The target is a YciI family protein from Solirubrobacterales, possibly a single domain of it.

Target sequence: MFVLSLTYIVDLEEVDRVRDDHLAWISTQYEAGRFIASGPKVPRTGGVILAKAMPRDELDEVIASDPFTREGIATYNVAQFTATTTADELAALQERV

Starting binder, a minibinder of 72 residues: SEELLEGLSPSEQEFVRELGESMPSLFRMMMRELFEAAASGGSEEELMEVVEKYMKRMEILLRNLIAEFLAQ

Modelled complex:
């Protein structure tokens, strides 16, 4: 499972110019079943995406396709973890070794 | 970089890690734009405009990471 931390590297005016394209991209990743949850950071310095387990090469392609990556709006920091424990309602996401 | 992280608080470690992961990305982005501008016959002034653009992007990155650090 992955935690994706996005940090903006442009002013919010430029972020807002690309935001609709980014949100459309987000919707396609939810439809593909890759994303679990996402939203803006508090304070509004970037965003966070919680993604299901996938091959790292697939994740890298997903990140590269983000309009925020292509337009130079944000940088991604990737944390990978093994979801050995979940809340009961998220049991389908649990990774058993 | 693991030696740099030793003795730091969890929030200090996260700041250093995020910065260390973001900086190579910014550097690659700047170098790509510099080489593209040079290949297109860009003047020294045009190349320096790319440098100044990325200096500003680095400033914004640091402001955002500092804001995240202070919010913890």
């Amino acid at each position: 499972m992955f935690v994706l931390s996005l940090t903006y590297i442009v002013d919010l005016e430029e972020v807002d110019r690309v935001r609709d394209d980014h949100l459309a991209w987000i919707s396609t990743q939810y439809e593909a079943g890759r994303f679990i949850a996402s939203g803006p950071k508090v304070p509004r310095t970037g965003g966070v995406i919680l993604a299901k387990a996938m091959p790292r090469d697939e994740l890298d392609e997903v990140i590269a396709s983000d309009p925020f990556t292509r337009e130079g709006i944000a940088t991604y920091n990737v944390a990978q973890f093994t979801a050995t424990t979940t809340a009961d309602e998220l049991a389908a996401l649990q990774e058993r070794v | 970089s693991e030696e740099l992280l030793e003795g730091l608080s969890p929030s200090e470690q996260e700041f250093v890690r995020e910065l260390g992961e973001s900086m190579p990305s910014l550097f690659r982005m700047m170098m790509r734009e510099l080489f593209e501008a040079a290949a297109s016959g860009g003047s020294e002034e045009e190349l320096m405009e790319v440098v100044e653009k990325y200096m500003k992007r680095m400033e914004i990155l640091l402001r955002n990471l500092i804001a995240e650090f202070l919010a913890q």

The site on the target combined strand residues (Thr7, Tyr8, Thr75, Asn77) with loop residues, including hydrophobic Ile9 and Val10, charged Asp11 and Lys41, and Thr45 and Gly72. The binder met it with two helices. Every structure and outcome here was computed, and none was measured. Each mutant was compared with its parent, the best design up to that point.

## Mutant 1

I60L changed a second-helix isoleucine that rested against target Ile9, Val10 and Asp11. With this change, affinity was predicted to fall. Leu60 no longer reached target Asp11, and binder Met29 lost target Ile9, suggesting that side-chain branching mattered even at equal size. The parent was kept.

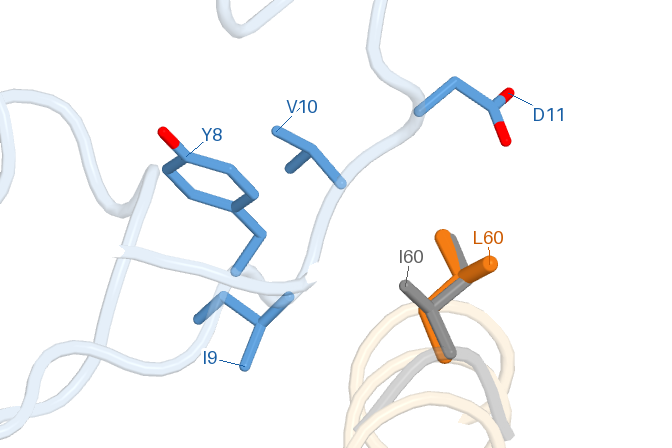
I60L beside target Ile9, Val10 and Asp11, with the old side chain gray, the new one orange and target residues blue. Here and below, any dashes link polar atoms that lie close in one sampled model; the text counts only contacts that most of the models share.

## Mutant 2

S22Y, L26G, R57E and N64Q came together. Ser22 had hydrogen-bonded to target Thr75 and Asn77, and Asn64 to the target's Tyr8 backbone, while Leu26 and Arg57 touched target Ile9. The model indicated severely impaired binding. No reliable pose emerged, so the likely costs, disrupted hydrogen bonds and packing, could not be separated. The changes were dropped.

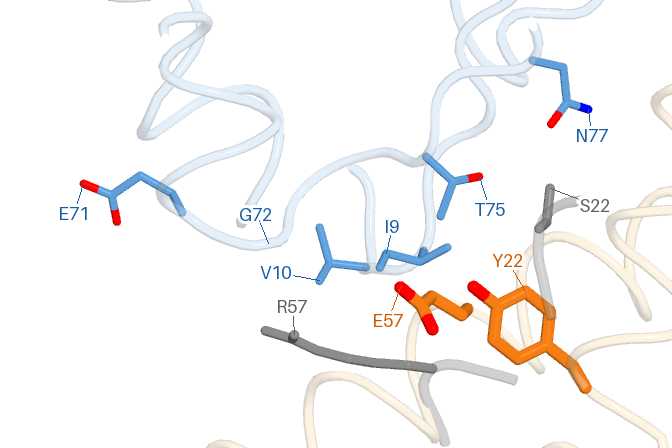
R57E and S22Y, overlaid on the parent's pose, near target Ile9, Val10, Thr75 and Asn77.

## Mutant 3

E18D, R57K and N64G altered residues touching target Asn77, Ile9 and Val10, and Tyr8 and Thr45, respectively. With these in place, predicted binding was weaker than the parent's. Lys57 bonded to the target's Gly72 backbone, but Asp18 and Gly64 made only glancing contacts. Losing the bond to target Tyr8 may have outweighed any gain, and the parent stayed.

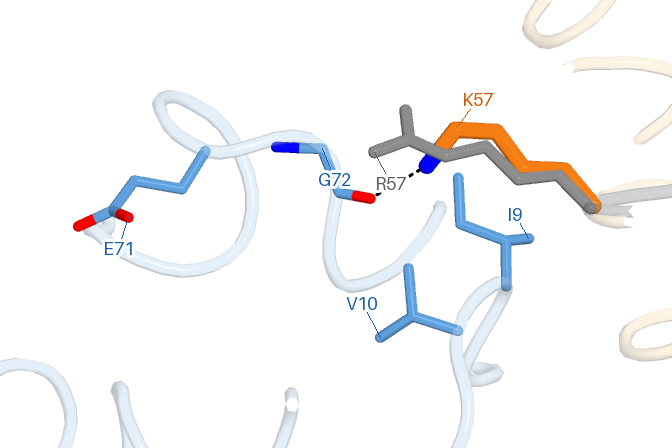
R57K with target Ile9, Val10 and Gly72.

## Mutant 4

In E18P, L26W and A67L, the old residues had contacted target Asn77, contacted target Ile9, and grazed target Pro43 and Thr45, respectively. When these changes were made, computed binding went down sharply. Leu67 reached target Thr45, but Trp26 had no stable partner and binder Met29 lost target Ile9. Proline may also have strained the first helix. None was retained.

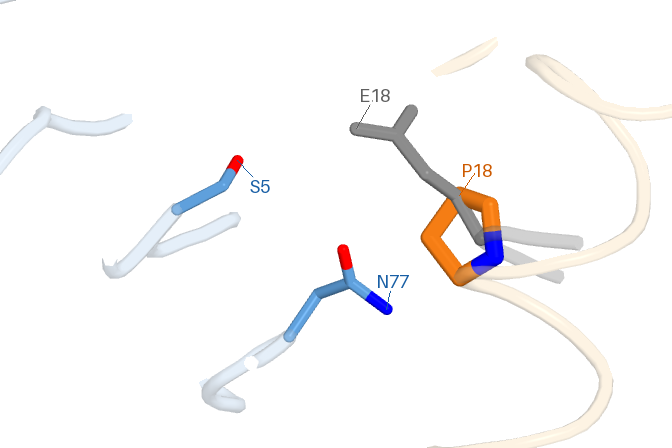
E18P beside target Ser5 and Asn77.

## Mutant 5

L61Y replaced a leucine seated against target Thr7 and Ile9. Per the model, it probably lowered affinity. Tyr61 kept both partners, but binder Ser22 lost its bond to target Thr75, and binder Met29 and Leu65 lost packing. The larger ring may have displaced its neighbours, and leucine stayed.

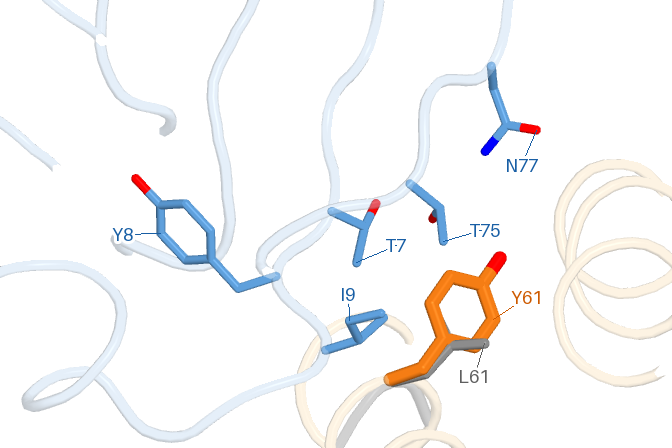
L61Y with target Thr7, Ile9 and Thr75.

## Mutant 6

M29E, R57Y, I60L and L61K all changed residues gathered around target Ile9. For this variant, predicted binding strength shrank greatly. The binder could not be placed with confidence, perhaps because new charges suited this hydrophobic patch poorly. The set was discarded.

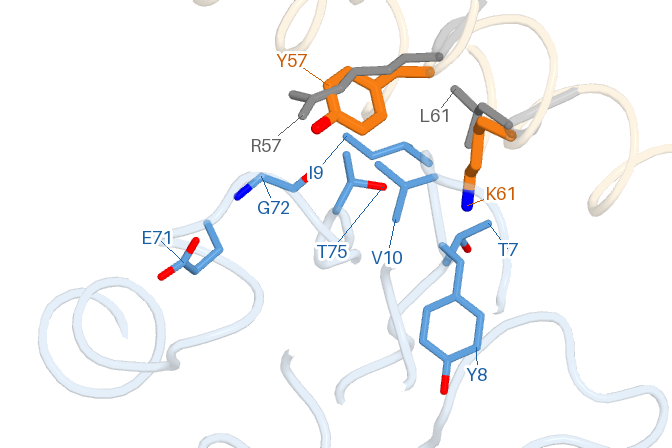
R57Y and L61K, overlaid on the parent's pose, near target Thr7, Ile9 and Val10.

## Mutant 7

This mutant combined E18Q, I60L, N64W and E68Y. The old residues had, in order, touched target Asn77, covered the target's Ile9 loop, bonded to target Tyr8 and paired with target Lys41. With the binder carrying all four, affinity was expected to fall steeply. Its position was uncertain, though bulky rings plausibly disrupted the second helix's polar bonds. The parent remained.

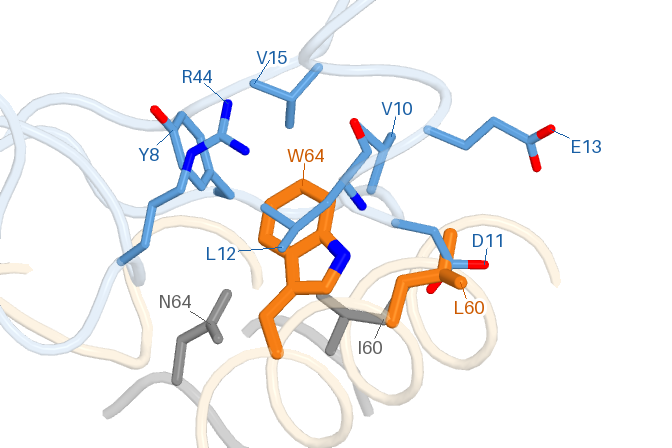
N64W and I60L, overlaid on the parent's pose, near target Tyr8, Val10 and Asp11.

## Mutant 8

E68L replaced a glutamate that formed a salt bridge with target Lys41 and a hydrogen bond with target Thr45. The model reported greatly impaired binding, with no dependable pose. Leucine can make neither interaction, which suggested that this carboxylate anchored the helix. Glu68 was kept.

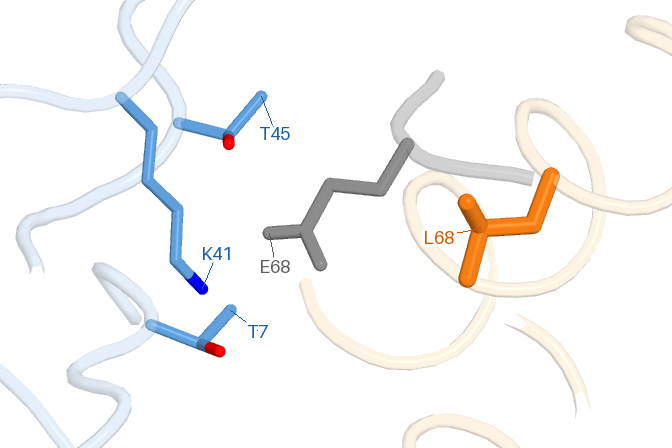
E68L, overlaid on the parent's pose, near target Lys41 and Thr45.

## Mutant 9

E18H, M29L and N64G changed the partners of target Asn77, of target Ile9 and Gly72, and of target Tyr8 and Thr45. With them in place, modelled binding was far weaker than the parent's, and the arrangement was unreliable. Glycine removes a hydrogen-bonding side chain and tends to loosen helices, but its share was not isolated. All were dropped.

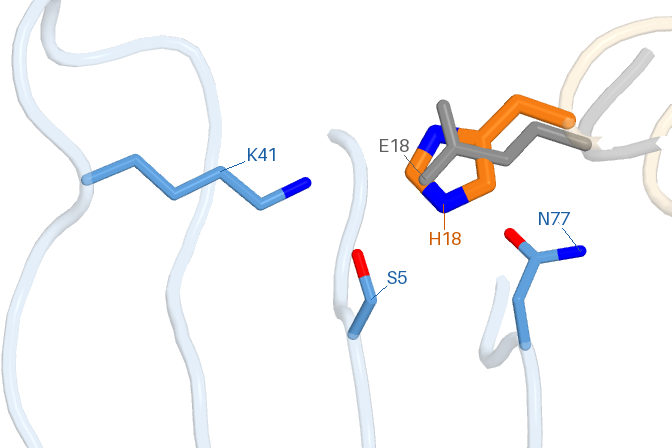
E18H with target Ser5, Lys41 and Asn77.

## Mutant 10

R57L exchanged an arginine lying against target Ile9 and Val10. When it was made, predicted binding went far down, leaving no trustworthy contacts to inspect. Despite its hydrophobic neighbours, the position apparently needed length or a positive tip. The parent stood.

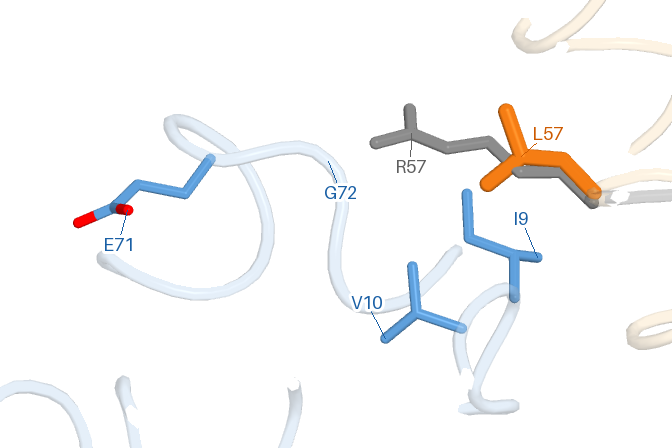
R57L beside target Ile9, Val10 and Gly72.

## Mutant 11

R57K changed the same arginine on target Ile9 and Val10. Per the model, it probably boosted affinity. Lys57 gave up target Val10 but kept Ile9 and hydrogen-bonded to the Gly72 backbone. Binder Leu26 also gained target Thr75, while binder Met29 lost target Ile9. Lysine seemed to fit twice over, with its hydrocarbon stem on a nonpolar surface and its amine at a carbonyl.

This mutant became the parent. It also implied that the accompanying changes in mutant 3 had masked a useful one.

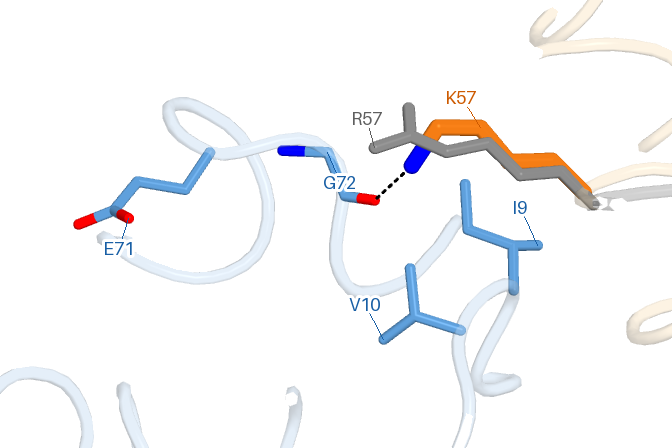
R57K beside target Ile9, Val10 and Gly72.

## Mutant 12

E18D, M58S and A67I came next. In this parent, Glu18 bonded to target Ser5, Met58 had no lasting target contact, and Ala67 grazed target Pro43 and Thr45. For this variant, computed binding strength grew.

Asp18 bonded to target Asn77, Ile67 settled against target Pro43 and Thr45, and binder Arg63 gained a salt bridge to target Asp11, although binder Leu26 left target Thr75. Fuller packing and new polar contacts may both have helped. All three changes were carried forward.

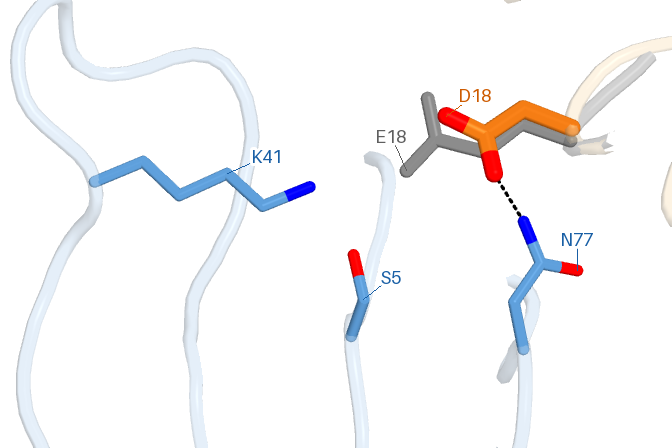
E18D with target Ser5, Lys41 and Asn77.

## Mutant 13

D18N, P24A, L26I and I66T were made together. Asp18 had bonded to target Asn77 and Leu26 had touched target Ile9, while Pro24 and Ile66 lacked steady target partners. With these in place, predicted binding was stronger than the parent's.

Asn18 lay against target Asn77 and made a backbone hydrogen bond with it, and Ile26 kept target Ile9. Binder Glu21 and Ser22 gained bonds to target Asn77 and Thr75, respectively, while binder Ile67 lost target Pro43. Removing a proline may have let the first helix sit better, but no change was isolated. This became the parent.

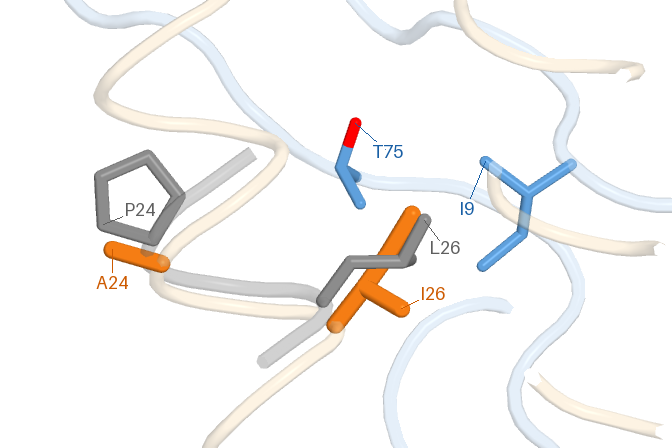
L26I and P24A with target Ile9 and Thr75.

## Mutant 14

N18D restored aspartate at the position bonded to target Asn77. With it, modelled binding stayed about where it was. Asp18 made the same contacts, suggesting that charge mattered little here and that the preceding gain owed more to the other changes. Asn18 stayed.

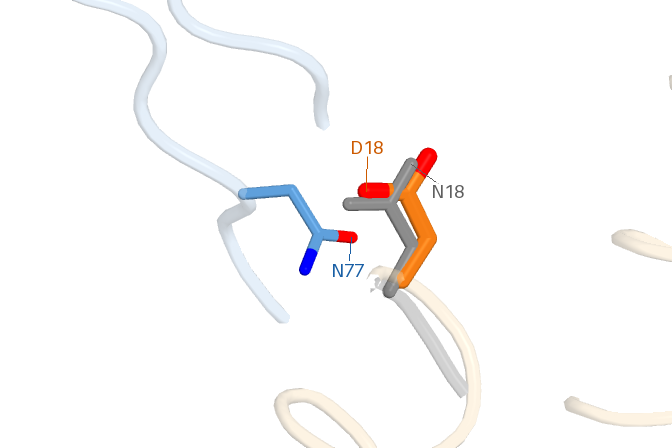
N18D beside target Asn77.

## Mutant 15

I26W and L61Y changed residues on target Ile9, and R63L changed the salt-bridge partner of target Asp11. Per the model, the set probably lowered affinity a great deal. No pose was convincing, but crowding and a lost charge pair were plausible causes. The parent was retained.

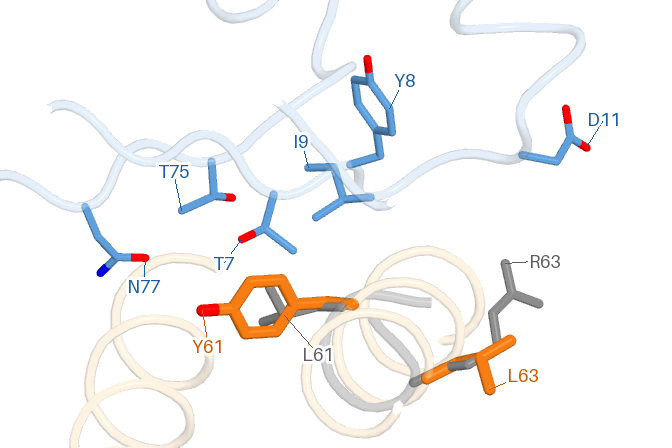
L61Y and R63L, overlaid on the parent's pose, near target Thr7, Ile9 and Asp11.

## Mutant 16

E21A, K57Y and I60F replaced residues that bonded to target Asn77, bonded to target Gly72, and covered target Ile9 and Val10, respectively. For this variant, predicted binding strength shrank markedly. Both rings contacted the target's Ile9 loop, but the two hydrogen bonds vanished, as did binder Asn18's. Added packing apparently could not compensate, and the changes were dropped.

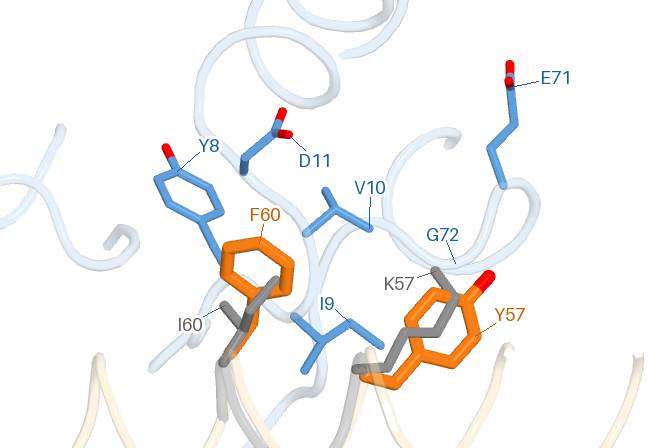
I60F and K57Y with target Ile9, Val10, Asp11 and Gly72.

## Mutant 17

Before E21H, L61I and L65T, Glu21 bonded to target Asn77 and both leucines touched target Thr7. With the binder carrying these changes, affinity was expected to fall sharply. Ile61 kept its partners, but His21 and Thr65 scarcely reached theirs, and binder Asn18 lost its bond. These losses probably outweighed a new salt bridge from binder Lys56 to target Asp11. The parent stayed.

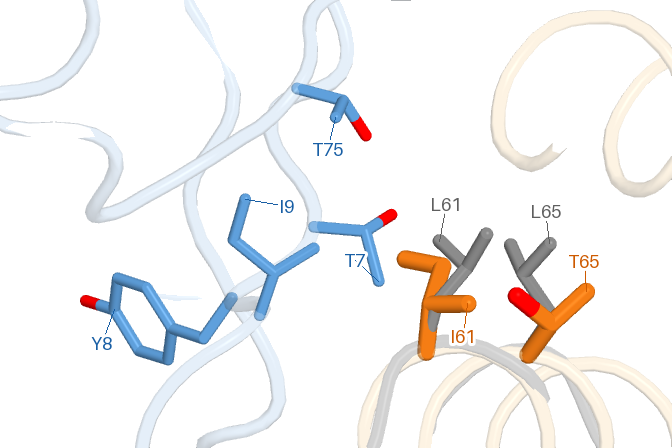
L61I and L65T beside target Thr7 and Ile9.

## Mutant 18

N18Q, M29F and I60L were combined. Asn18 had bonded to target Asn77, Met29 only skimmed the target, and Ile60 covered target Ile9 and Val10. The model returned strongly impaired binding. Gln18 lost the backbone bond, Phe29 found no steady partner, and binder Arg63 lost target Asp11. The missing polar links were a likely cause, and the set was discarded.

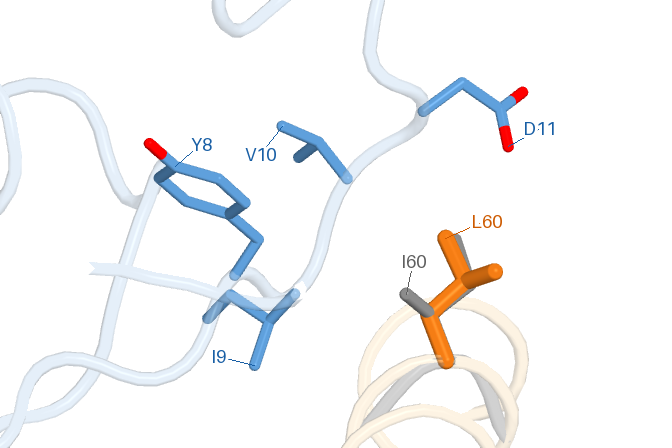
I60L with target Ile9, Val10 and Asp11.

## Mutant 19

L61F changed the leucine on target Thr7 and Ile9. With it in place, predicted binding was weaker than the parent's. Phe61 kept those partners and some packing appeared elsewhere, but binder Ser22 lost target Thr75 and binder Leu65 lost target Thr7. As with tyrosine, a ring seemed to unsettle neighbouring contacts, and leucine was kept.

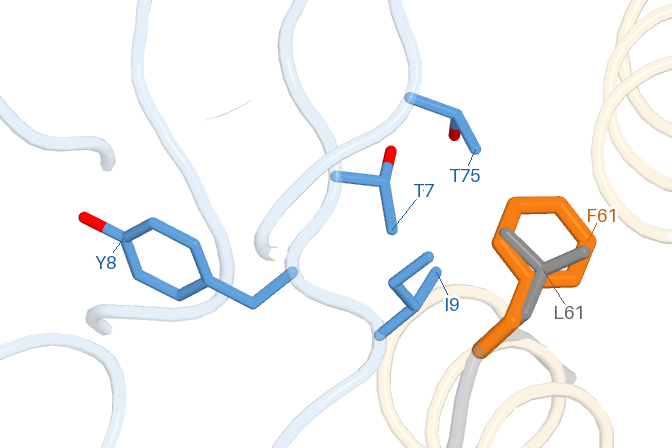
L61F beside target Thr7, Ile9 and Thr75.

## What the target wants

The best design was mutant 13, predicted to bind far better than the starting binder. It carried E18N, P24A, L26I, R57K, M58S, I66T and A67I, and its interface was modelled with confidence.

Final sequence: SEELLEGLSPSEQEFVRNLGESMASIFRMMMRELFEAAASGGSEEELMEVVEKYMKKSEILLRNLTIEFLAQ

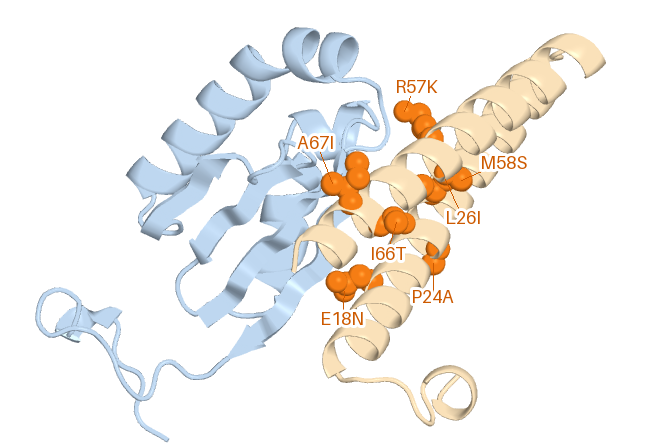
The final complex, with the target pale blue, the binder pale orange and side chains that differ from the start as orange spheres.

The predictions favored an aliphatic centre, with binder Ile26, Ile60, Leu61 and Leu65 covering target Thr7, Ile9 and Val10, and binder Ile67 further along against target Thr45.

Around it, they favored polar side chains of suitable reach. On the second helix, these were Lys57 for the target's Gly72 backbone, Arg63 for target Asp11, Asn64 for the target's Tyr8 backbone, and Glu68 for target Lys41 and Thr45. On the first, asparagine or aspartate at 18, with Glu21 and Ser22, held target Thr75 and Asn77.

Single changes argued most clearly against aromatic rings at binder position 61 and leucine at 57, 60 or 68. Tryptophan at 26 and replacements of Glu21 or Asn64 also fared poorly, though only in combinations. Across the models, extra packing was a poor trade when it cost the surrounding hydrogen bonds.